Engineer: This site sets an awkward chemical problem. An exposed strand edge offers backbone groups for pairing, greasy side chains sit beside it, and the neighbouring helix mixes hydrophobic residues with acids, an amide and a lysine. A binder has to satisfy all of that at once. The target is a PqqD family chaperone from lasso peptide biosynthesis in Actinomycetes, possibly one domain of a longer protein, and the binder is a nanobody.

Target sequence: MKQNDQTGATRFSRASTEYGDVVLDEKKGKYWHLNETATLVLTIFQQGGNHESAVSKLVAEYNVDAATAQVDVTVLYDQLQKVGLI
Starting nanobody, the first baseline: QVQLQESGGGLVQAGGSLRLSCAASGSGLSIKAAGWYRQAPGKQRELVAHSFSSGGILYADSVKGRFTISRDNAKNTVYLQMNSLKPEDTAVYYCNAYITIGKGPIYDYWGQGTQVTVSS

Folding the sequences together gives this model.
Amino acid sequence: MKQNDQTGATRFSRASTEYGDVVLDEKKGKYWHLNETATLVLTIFQQGGNHESAVSKLVAEYNVDAATAQVDVTVLYDQLQKVGLI
Amino acid sequence: QVQLQESGGGLVQAGGSLRLSCAASGSGLSIKAAGWYRQAPGKQRELVAHSFSSGGILYADSVKGRFTISRDNAKNTVYLQMNSLKPEDTAVYYCNAYITIGKGPIYDYWGQGTQVTVSS
């Protein structure tokens, strides 16, 4: 299990295993299972990145077209906010 | 003009399975992302699972390994396969989808909900 520091000091912890990614909200005591694509976007926003940075990273790492990436980043941002991960 | 209709809910014994469907109707629509929420009596609506066009997926811990979200773009339908159901899964399940019509802007839409009741 791999531990990573998250933006905001100690609020969020991530465990990356051979078989999945888990993000713990240490304040609420809830955790979420994200695949690698969703985790990439979460990481960028938790580190203070913007929508443009997240889109560029998706396009570069997952070979998706920019229009698809723009939509997904917009929707991911909305959902991650609603669940409190950003 | 866009409408989301959930189906597949009902009464099932603990340990059983259900498959929820959410069909989007309307001309020229394209589902870009979709997910499922649930709300049990006296509780807040909670996200269950969400999928995205670039392949992103998110699950609540309480359903990971038991529920699978999927989508059939040709049918404009989103699915939630629910296995190993528990009484605590009892809730109204809502579909939420982000949709474009033609080259227009993206909006999200909600279904009316479908009741899932898991008896012990």

Analyst: Numbering simply runs along each chain, not by an antibody scheme. Structures and verdicts here are all computed; nobody has measured binding. In the starting model, the nanobody's CDR2 lies along the target's strand residues Y31 to N35, while its CDR1 and CDR3 meet the helix carrying V71, D72, V75, D78 and Q79.

Engineer: Start in CDR3 with Y98->A. Y98 rests on the target's V75 and hydrogen-bonds to D78 and Q79. What happens?

Analyst: The variant is predicted to impair binding, so the baseline stays. A98 keeps only a faint contact with V75. Probably the small side chain is missed because it has neither the ring nor the hydroxyl.

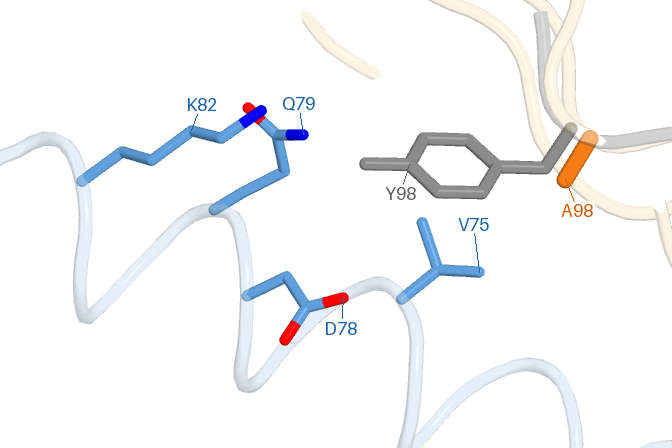
Y98->A with the old side chain in gray, the new one in orange and the target's V75, D78, Q79 and K82 in blue. Only one of the repeated predictions is pictured each time, with dashes for its possible hydrogen bonds; the description keeps to bonds found in a majority of the models.

Engineer: Now two CDR2 swaps together, G56->P and L58->M. G56 grazes the target's N35, T37 and A38; L58 sits against W32 and L34.

Analyst: Binding is predicted to be essentially unchanged, and the baseline is kept. P56 now touches T37, A38 and L76, while M58 trades W32 for L80 and holds on to L34. Perhaps one greasy contact simply replaces another, though the pair can't be separated.

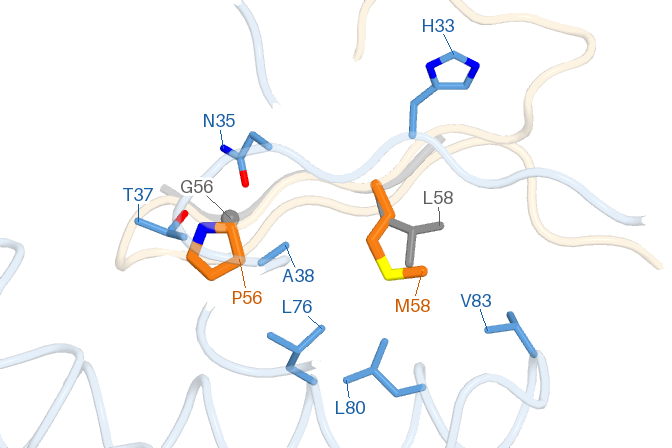
G56->P and L58->M beside the target's H33, N35, T37, A38, L76, L80 and V83.

Engineer: What about F52->R with I57->N, also in CDR2? F52 covers V75, L76 and Q79 on the target's helix, and I57 pairs through its backbone with N35 on the strand side.

Analyst: That variant is predicted to impair binding severely, and the baseline stands. The model doesn't place it reliably, so there are no new contacts to read. Putting a charge where an aromatic ring met hydrophobic residues may contribute, but either swap could be responsible.

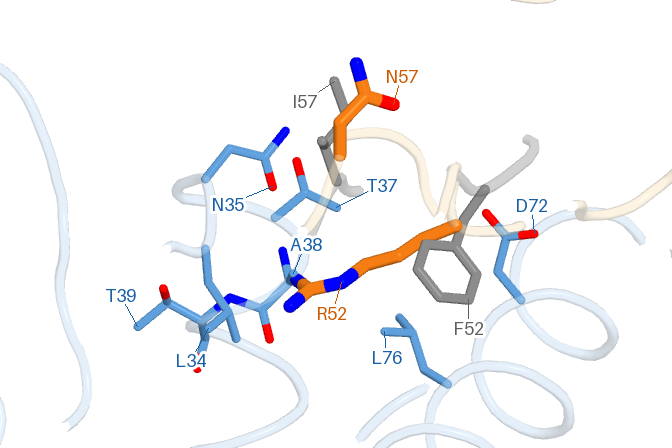
F52->R and I57->N laid onto the earlier design's pose, with the target's L34, N35, T37, A38, T39, D72 and L76.

Engineer: Next, L58->W and Y59->R. L58 touches the target's W32 and L34; Y59 makes a backbone pair with H33.

Analyst: Binding is predicted to be impaired, and the baseline doesn't change. Again the pose is too uncertain to interpret. Tryptophan may be too bulky for this spot, but the arginine came with it, so the blame can't be assigned.

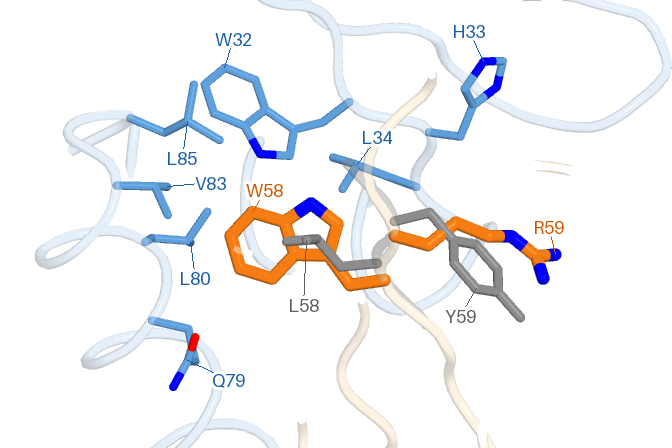
L58->W and Y59->R near the target's W32, H33, L34, Q79, L80, V83 and L85.

Engineer: Then take position 58 alone, with L58->V. The leucine still lies on W32 and L34 of the target.

Analyst: This smaller side chain is also predicted to impair binding, so the leucine stays in the baseline. The binding pose is unreliable here too. One inference is that valine fills the greasy patch less well.

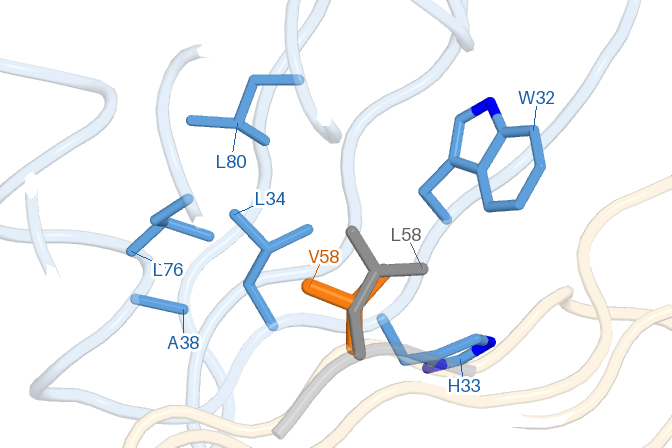
L58->V with the target's W32, H33, L34, A38, L76 and L80.

Engineer: Try L58->I, paired with D108->E in CDR3. L58 has the same two partners, and D108 has no steady contact with the target.

Analyst: The pair is predicted to improve binding by a large margin and becomes the new baseline. I58 keeps L34 but not W32. E108 forms a salt bridge with the target's K82, although D78, also acidic, is close by. The longer acid probably reaches the lysine better, but the gain belongs to the pair.

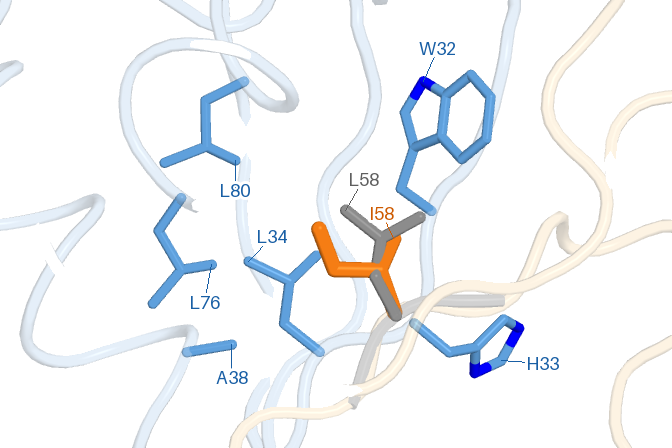
L58->I beside the target's W32, H33, L34, A38, L76 and L80.

Engineer: With that baseline, what do S54->T and Y98->F do? S54, in CDR2, touches the target's V64 and D72 and hydrogen-bonds to D72 through both backbone and side chain. Y98 now contacts V75, D78 and Q79, with hydrogen bonds to D78, Q79 and K82.

Analyst: Together they are predicted to impair binding badly, and the baseline holds. T54 keeps its bonds to D72 and touches T68 instead of V64. F98 still meets V75 and Q79 but loses every hydrogen bond, as expected without a hydroxyl. That loss is a plausible cause, not an isolated one.

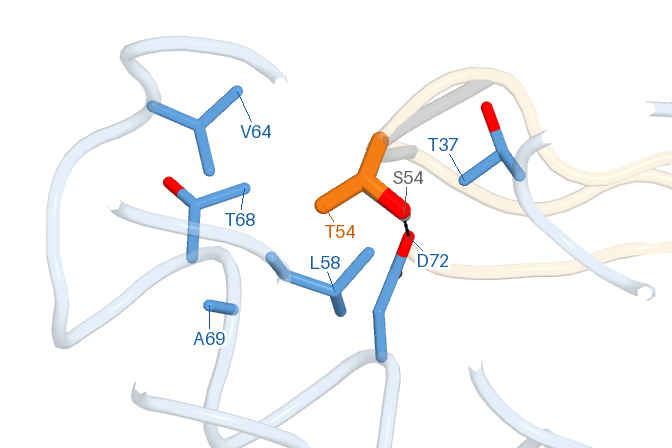
S54->T with the target's T37, L58, V64, T68, A69 and D72.

Engineer: S53->H and E108->W come next. S53 hydrogen-bonds through its backbone to the target's D72, and E108 has its salt bridge to K82.

Analyst: A large loss of binding is predicted, leaving the baseline as it was. H53 keeps the backbone bond and adds contact with T68, but W108 only brushes K82. The binder's Y37 and N96 also lose their contacts with Q79. Removing the negative charge may hurt, though the histidine is a second suspect.

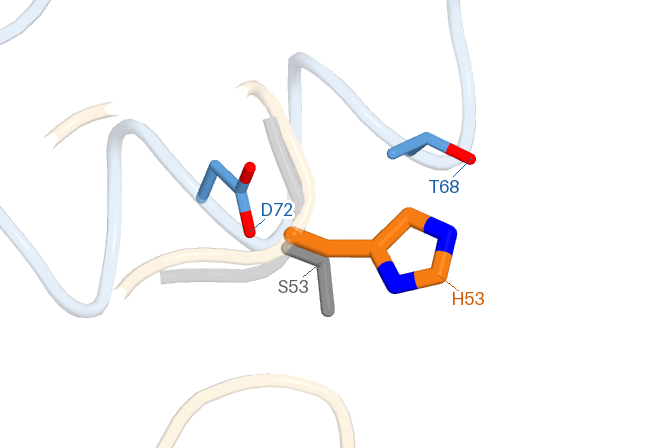
S53->H beside the target's T68 and D72.

Engineer: Now a single swap, N96->L, in CDR3. N96 hydrogen-bonds to Q79 on the target.

Analyst: On its own it is predicted to impair binding, so N96 remains in the baseline. L96 makes only slight contact with Q79, and Y98 loses its bond to K82. The likely reason is that leucine's side chain can't hydrogen-bond to the amide.

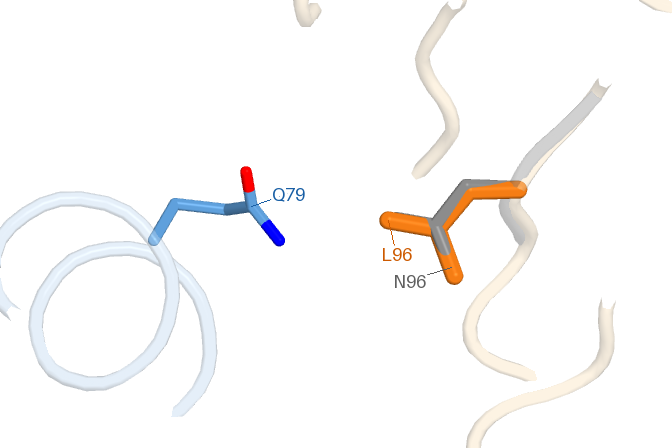
N96->L with the target's Q79.

Engineer: E108->K reverses the charge that bridges to K82 and sits near D78. Does the site mind?

Analyst: It does: the variant is predicted to impair binding, and the glutamate stays. K108 bridges to D78 instead but now sits near the like-charged K82. Y37 gains contact with K82 while Y98 loses its hydrogen bond there. One salt bridge replaces another, so the contacts alone don't settle why the result is worse.

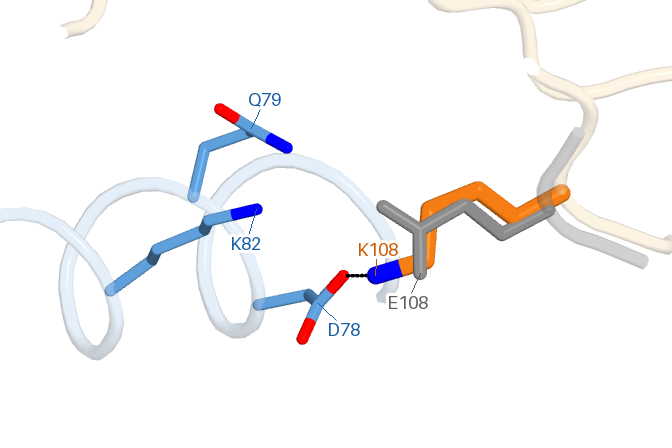
E108->K with the target's D78, Q79 and K82.

Engineer: Back in CDR2, consider F52->Y with S54->D. F52 lies on V75, L76 and Q79 of the target; S54 meets V64 and bonds to D72.

Analyst: Binding is predicted to be strongly impaired, with no trustworthy placement, and the baseline is unchanged. An aspartate at 54 would put a second negative charge near the target's D72, which may well repel, but the tyrosine's share is unknown.

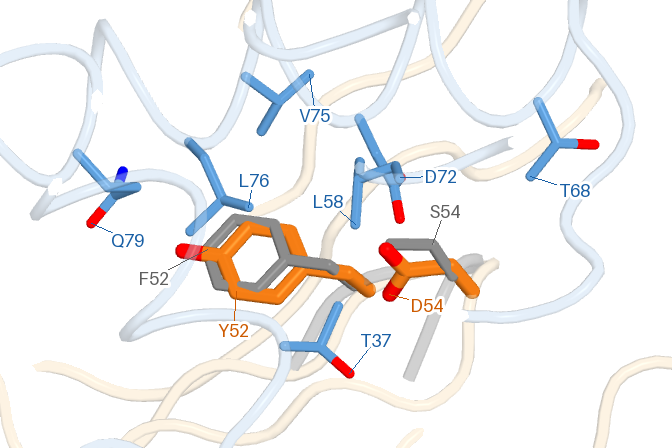
F52->Y and S54->D laid onto the earlier design's pose, with the target's T37, L58, T68, D72, V75, L76 and Q79.

Engineer: And F52->T with G56->A? That replaces the ring over V75, L76 and Q79, and adds a methyl where the glycine only skims N35, T37 and A38.

Analyst: This pair is predicted to improve binding, and it sets a new baseline. T52 hydrogen-bonds to the target's D72 and still touches V75 and L76; A56 rests on T37, A38 and L76. A small polar side chain seems to suit the acid, but the methyl at 56 may matter as much.

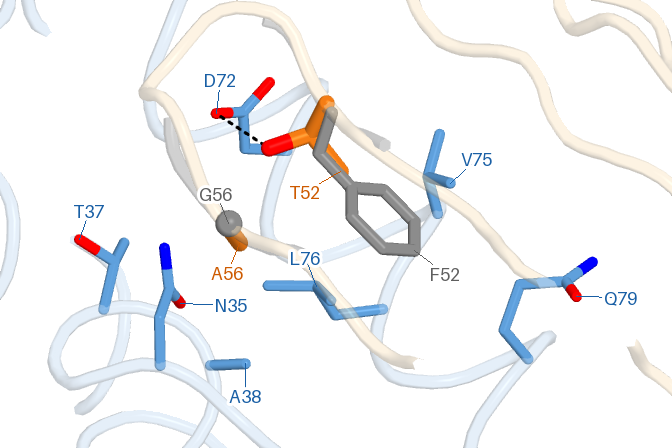
F52->T and G56->A beside the target's N35, T37, A38, D72, V75, L76 and Q79.

Engineer: Y59->P is next. Y59 contributes the backbone pair with H33 on the target's strand.

Analyst: Alone, it is predicted to impair binding severely, so the baseline remains. P59 touches W32 but the pairing with H33 is gone, and nearby S54, G55 and A56 change partners. Proline lacks the backbone hydrogen that strand pairing uses, which likely explains much of this.

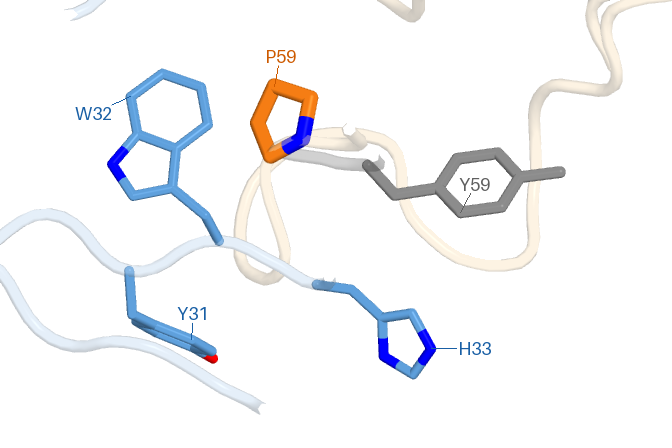
Y59->P with the target's Y31, W32 and H33.

Engineer: Does a ring fit at 58, with I58->F? The isoleucine sits on the target's L34.

Analyst: The prediction is a heavy loss of binding, and I58 is retained. F58 actually touches more, reaching both L34 and Q79, yet neighbouring I57 loses its side-chain contact with N35. The ring is probably too large for the space.

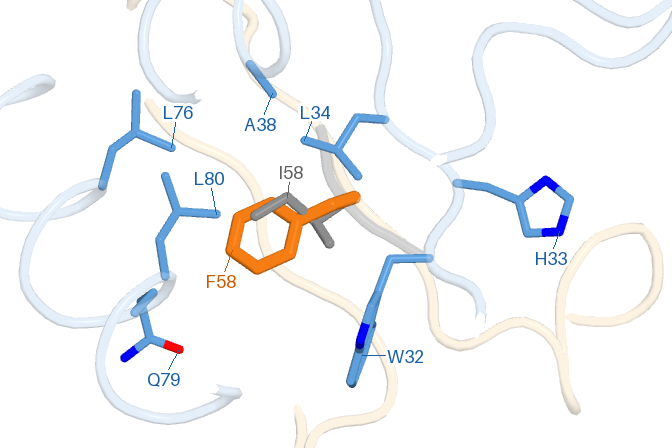
I58->F beside the target's W32, H33, L34, A38, L76, Q79 and L80.

Engineer: Now G55->L plus Y98->G. G55 makes a backbone hydrogen bond to N35; Y98 contacts V75 and D78 and bonds to Q79, all on the target.

Analyst: Together they are predicted to impair binding greatly, and the baseline is kept. The model gives no dependable pose. Losing the tyrosine side chain probably matters, but the leucine can't be cleared.

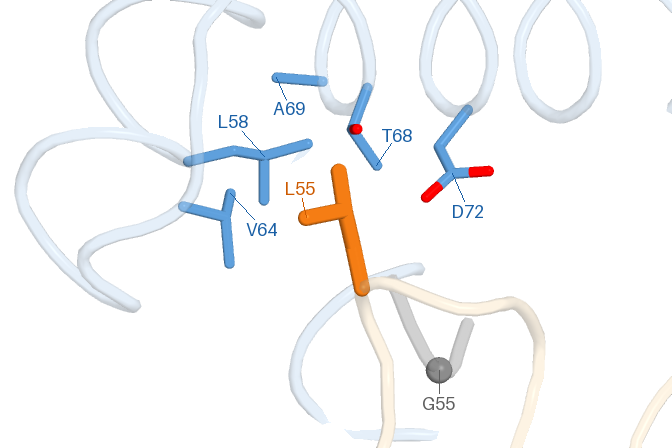
G55->L with the target's L58, V64, T68, A69 and D72.

Engineer: If leucine was wrong in kind at 96, what about simply removing the side chain, N96->G? The asparagine bonds to the target's Q79.

Analyst: Binding is again predicted to be impaired, so the baseline doesn't move. G96 has no steady contact, Y98 loses its bond to Q79, and T52 lets go of V75, though L47 gains contact with Q79. The missing amide is the simplest explanation.

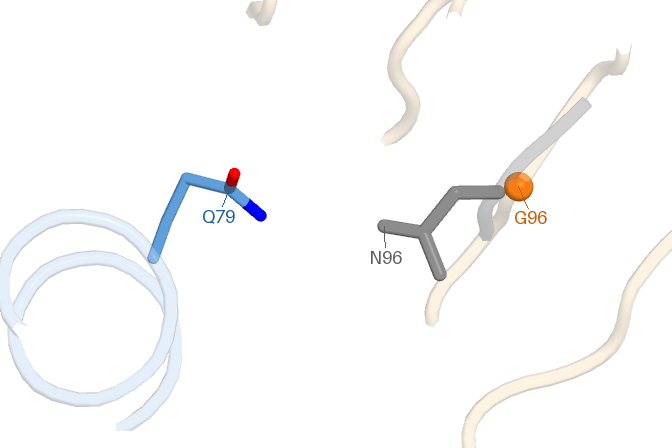
N96->G with the target's Q79.

Engineer: Y98->V keeps something greasy facing V75 but gives up the contact with D78 and the bond to Q79. Is that enough?

Analyst: Apparently not. This single swap is predicted to impair binding by a wide margin, and the tyrosine stays in the baseline. The pose is too doubtful to describe, but valine has neither ring nor hydroxyl, which fits the result.

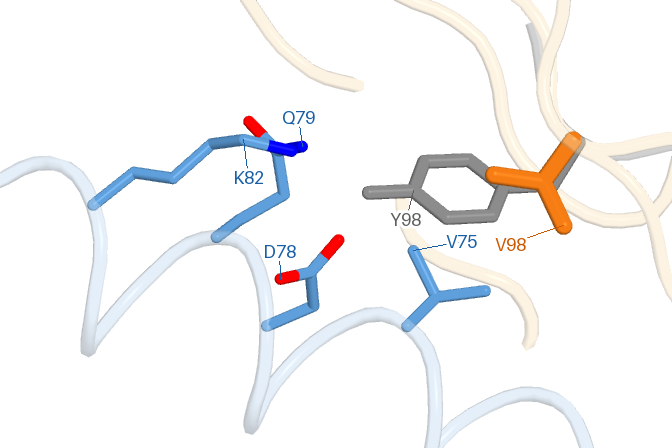
Y98->V laid onto the earlier design's pose, with the target's V75, D78, Q79 and K82.

Engineer: K103->D lies further along CDR3. The lysine has no steady contact with the target.

Analyst: Even so, the swap is predicted to improve binding, and the variant is the new baseline. D103 makes no steady contact either. The contacts don't explain the gain; a longer-range charge effect is possible, but nothing here shows it.

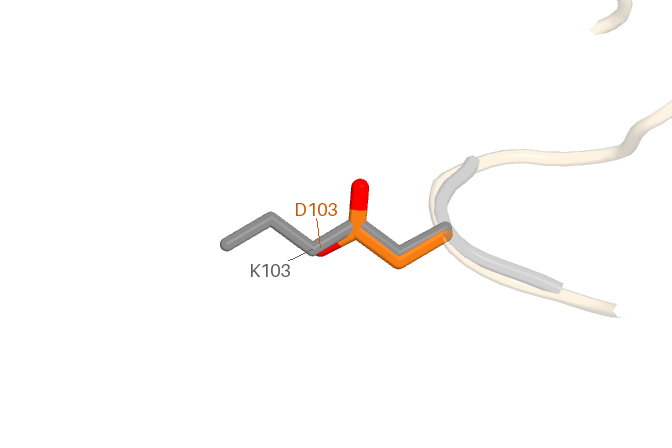
K103->D, with no target residue close enough to be drawn.

Engineer: Finally, T52->F with I106->A. T52 bonds to D72 and touches V75 and L76; I106, in CDR3, lightly touches V71 and V75 on the target.

Analyst: A large impairment of binding is predicted, and the baseline stands. F52 regains Q79 but gives up D72, A106 barely reaches V71, and Y37 and N96 lose Q79. Losing the polar link to D72 may be part of it, but the two swaps can't be told apart.

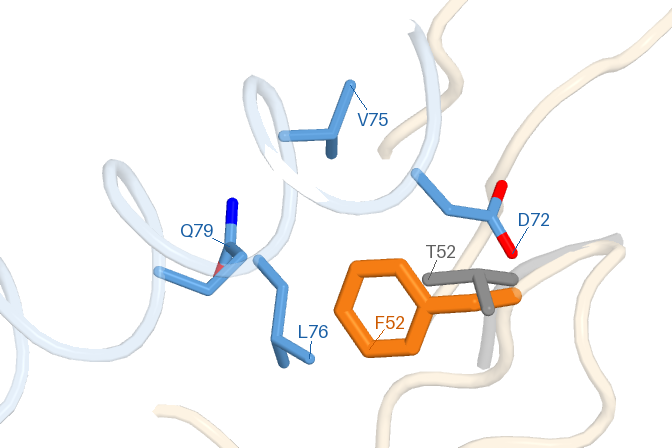
T52->F with the target's D72, V75, L76 and Q79.

Engineer: So which design is the overall best?

Analyst: It is the K103->D variant, which also carries F52->T, G56->A, L58->I and D108->E. It is predicted to bind far better than the starting nanobody, with a confidently modelled interface.

Best design: QVQLQESGGGLVQAGGSLRLSCAASGSGLSIKAAGWYRQAPGKQRELVAHSTSSGAIIYADSVKGRFTISRDNAKNTVYLQMNSLKPEDTAVYYCNAYITIGDGPIYEYWGQGTQVTVSS

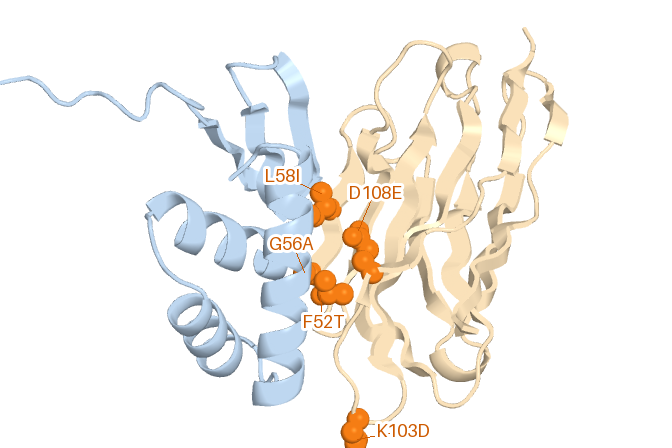
The whole final complex, with the target in pale blue, the binder in pale orange and the side chains that differ from the start as orange spheres.

Engineer: What does this target want from a binder?

Analyst: The predictions favor a binder that pairs with the strand and also answers the helix's polar groups. Along the strand, binder position 59 should keep its backbone free to pair with the target's H33, so avoid proline. Position 58, against L34, favors a mid-sized aliphatic: valine and phenylalanine each fare worse alone, while isoleucine's advantage was seen only alongside D108->E.

On the helix, position 98 needs tyrosine, combining contact with V75 and hydrogen bonds around D78 and Q79; alanine and valine both fail alone. Position 96 favors asparagine for Q79, since neither leucine nor glycine replaces it. Position 108 favors glutamate facing K82, and lysine is worse.

Other lessons are looser. Threonine at 52, near D72, and alanine at 56 look good as a pair. Serines 53 and 54 and G55 are best left alone, though each was changed only in company. Aspartate at 103 is favored for reasons the contacts don't reveal. Above all, more contact isn't automatically better: the predictions reward size and polarity that match each spot.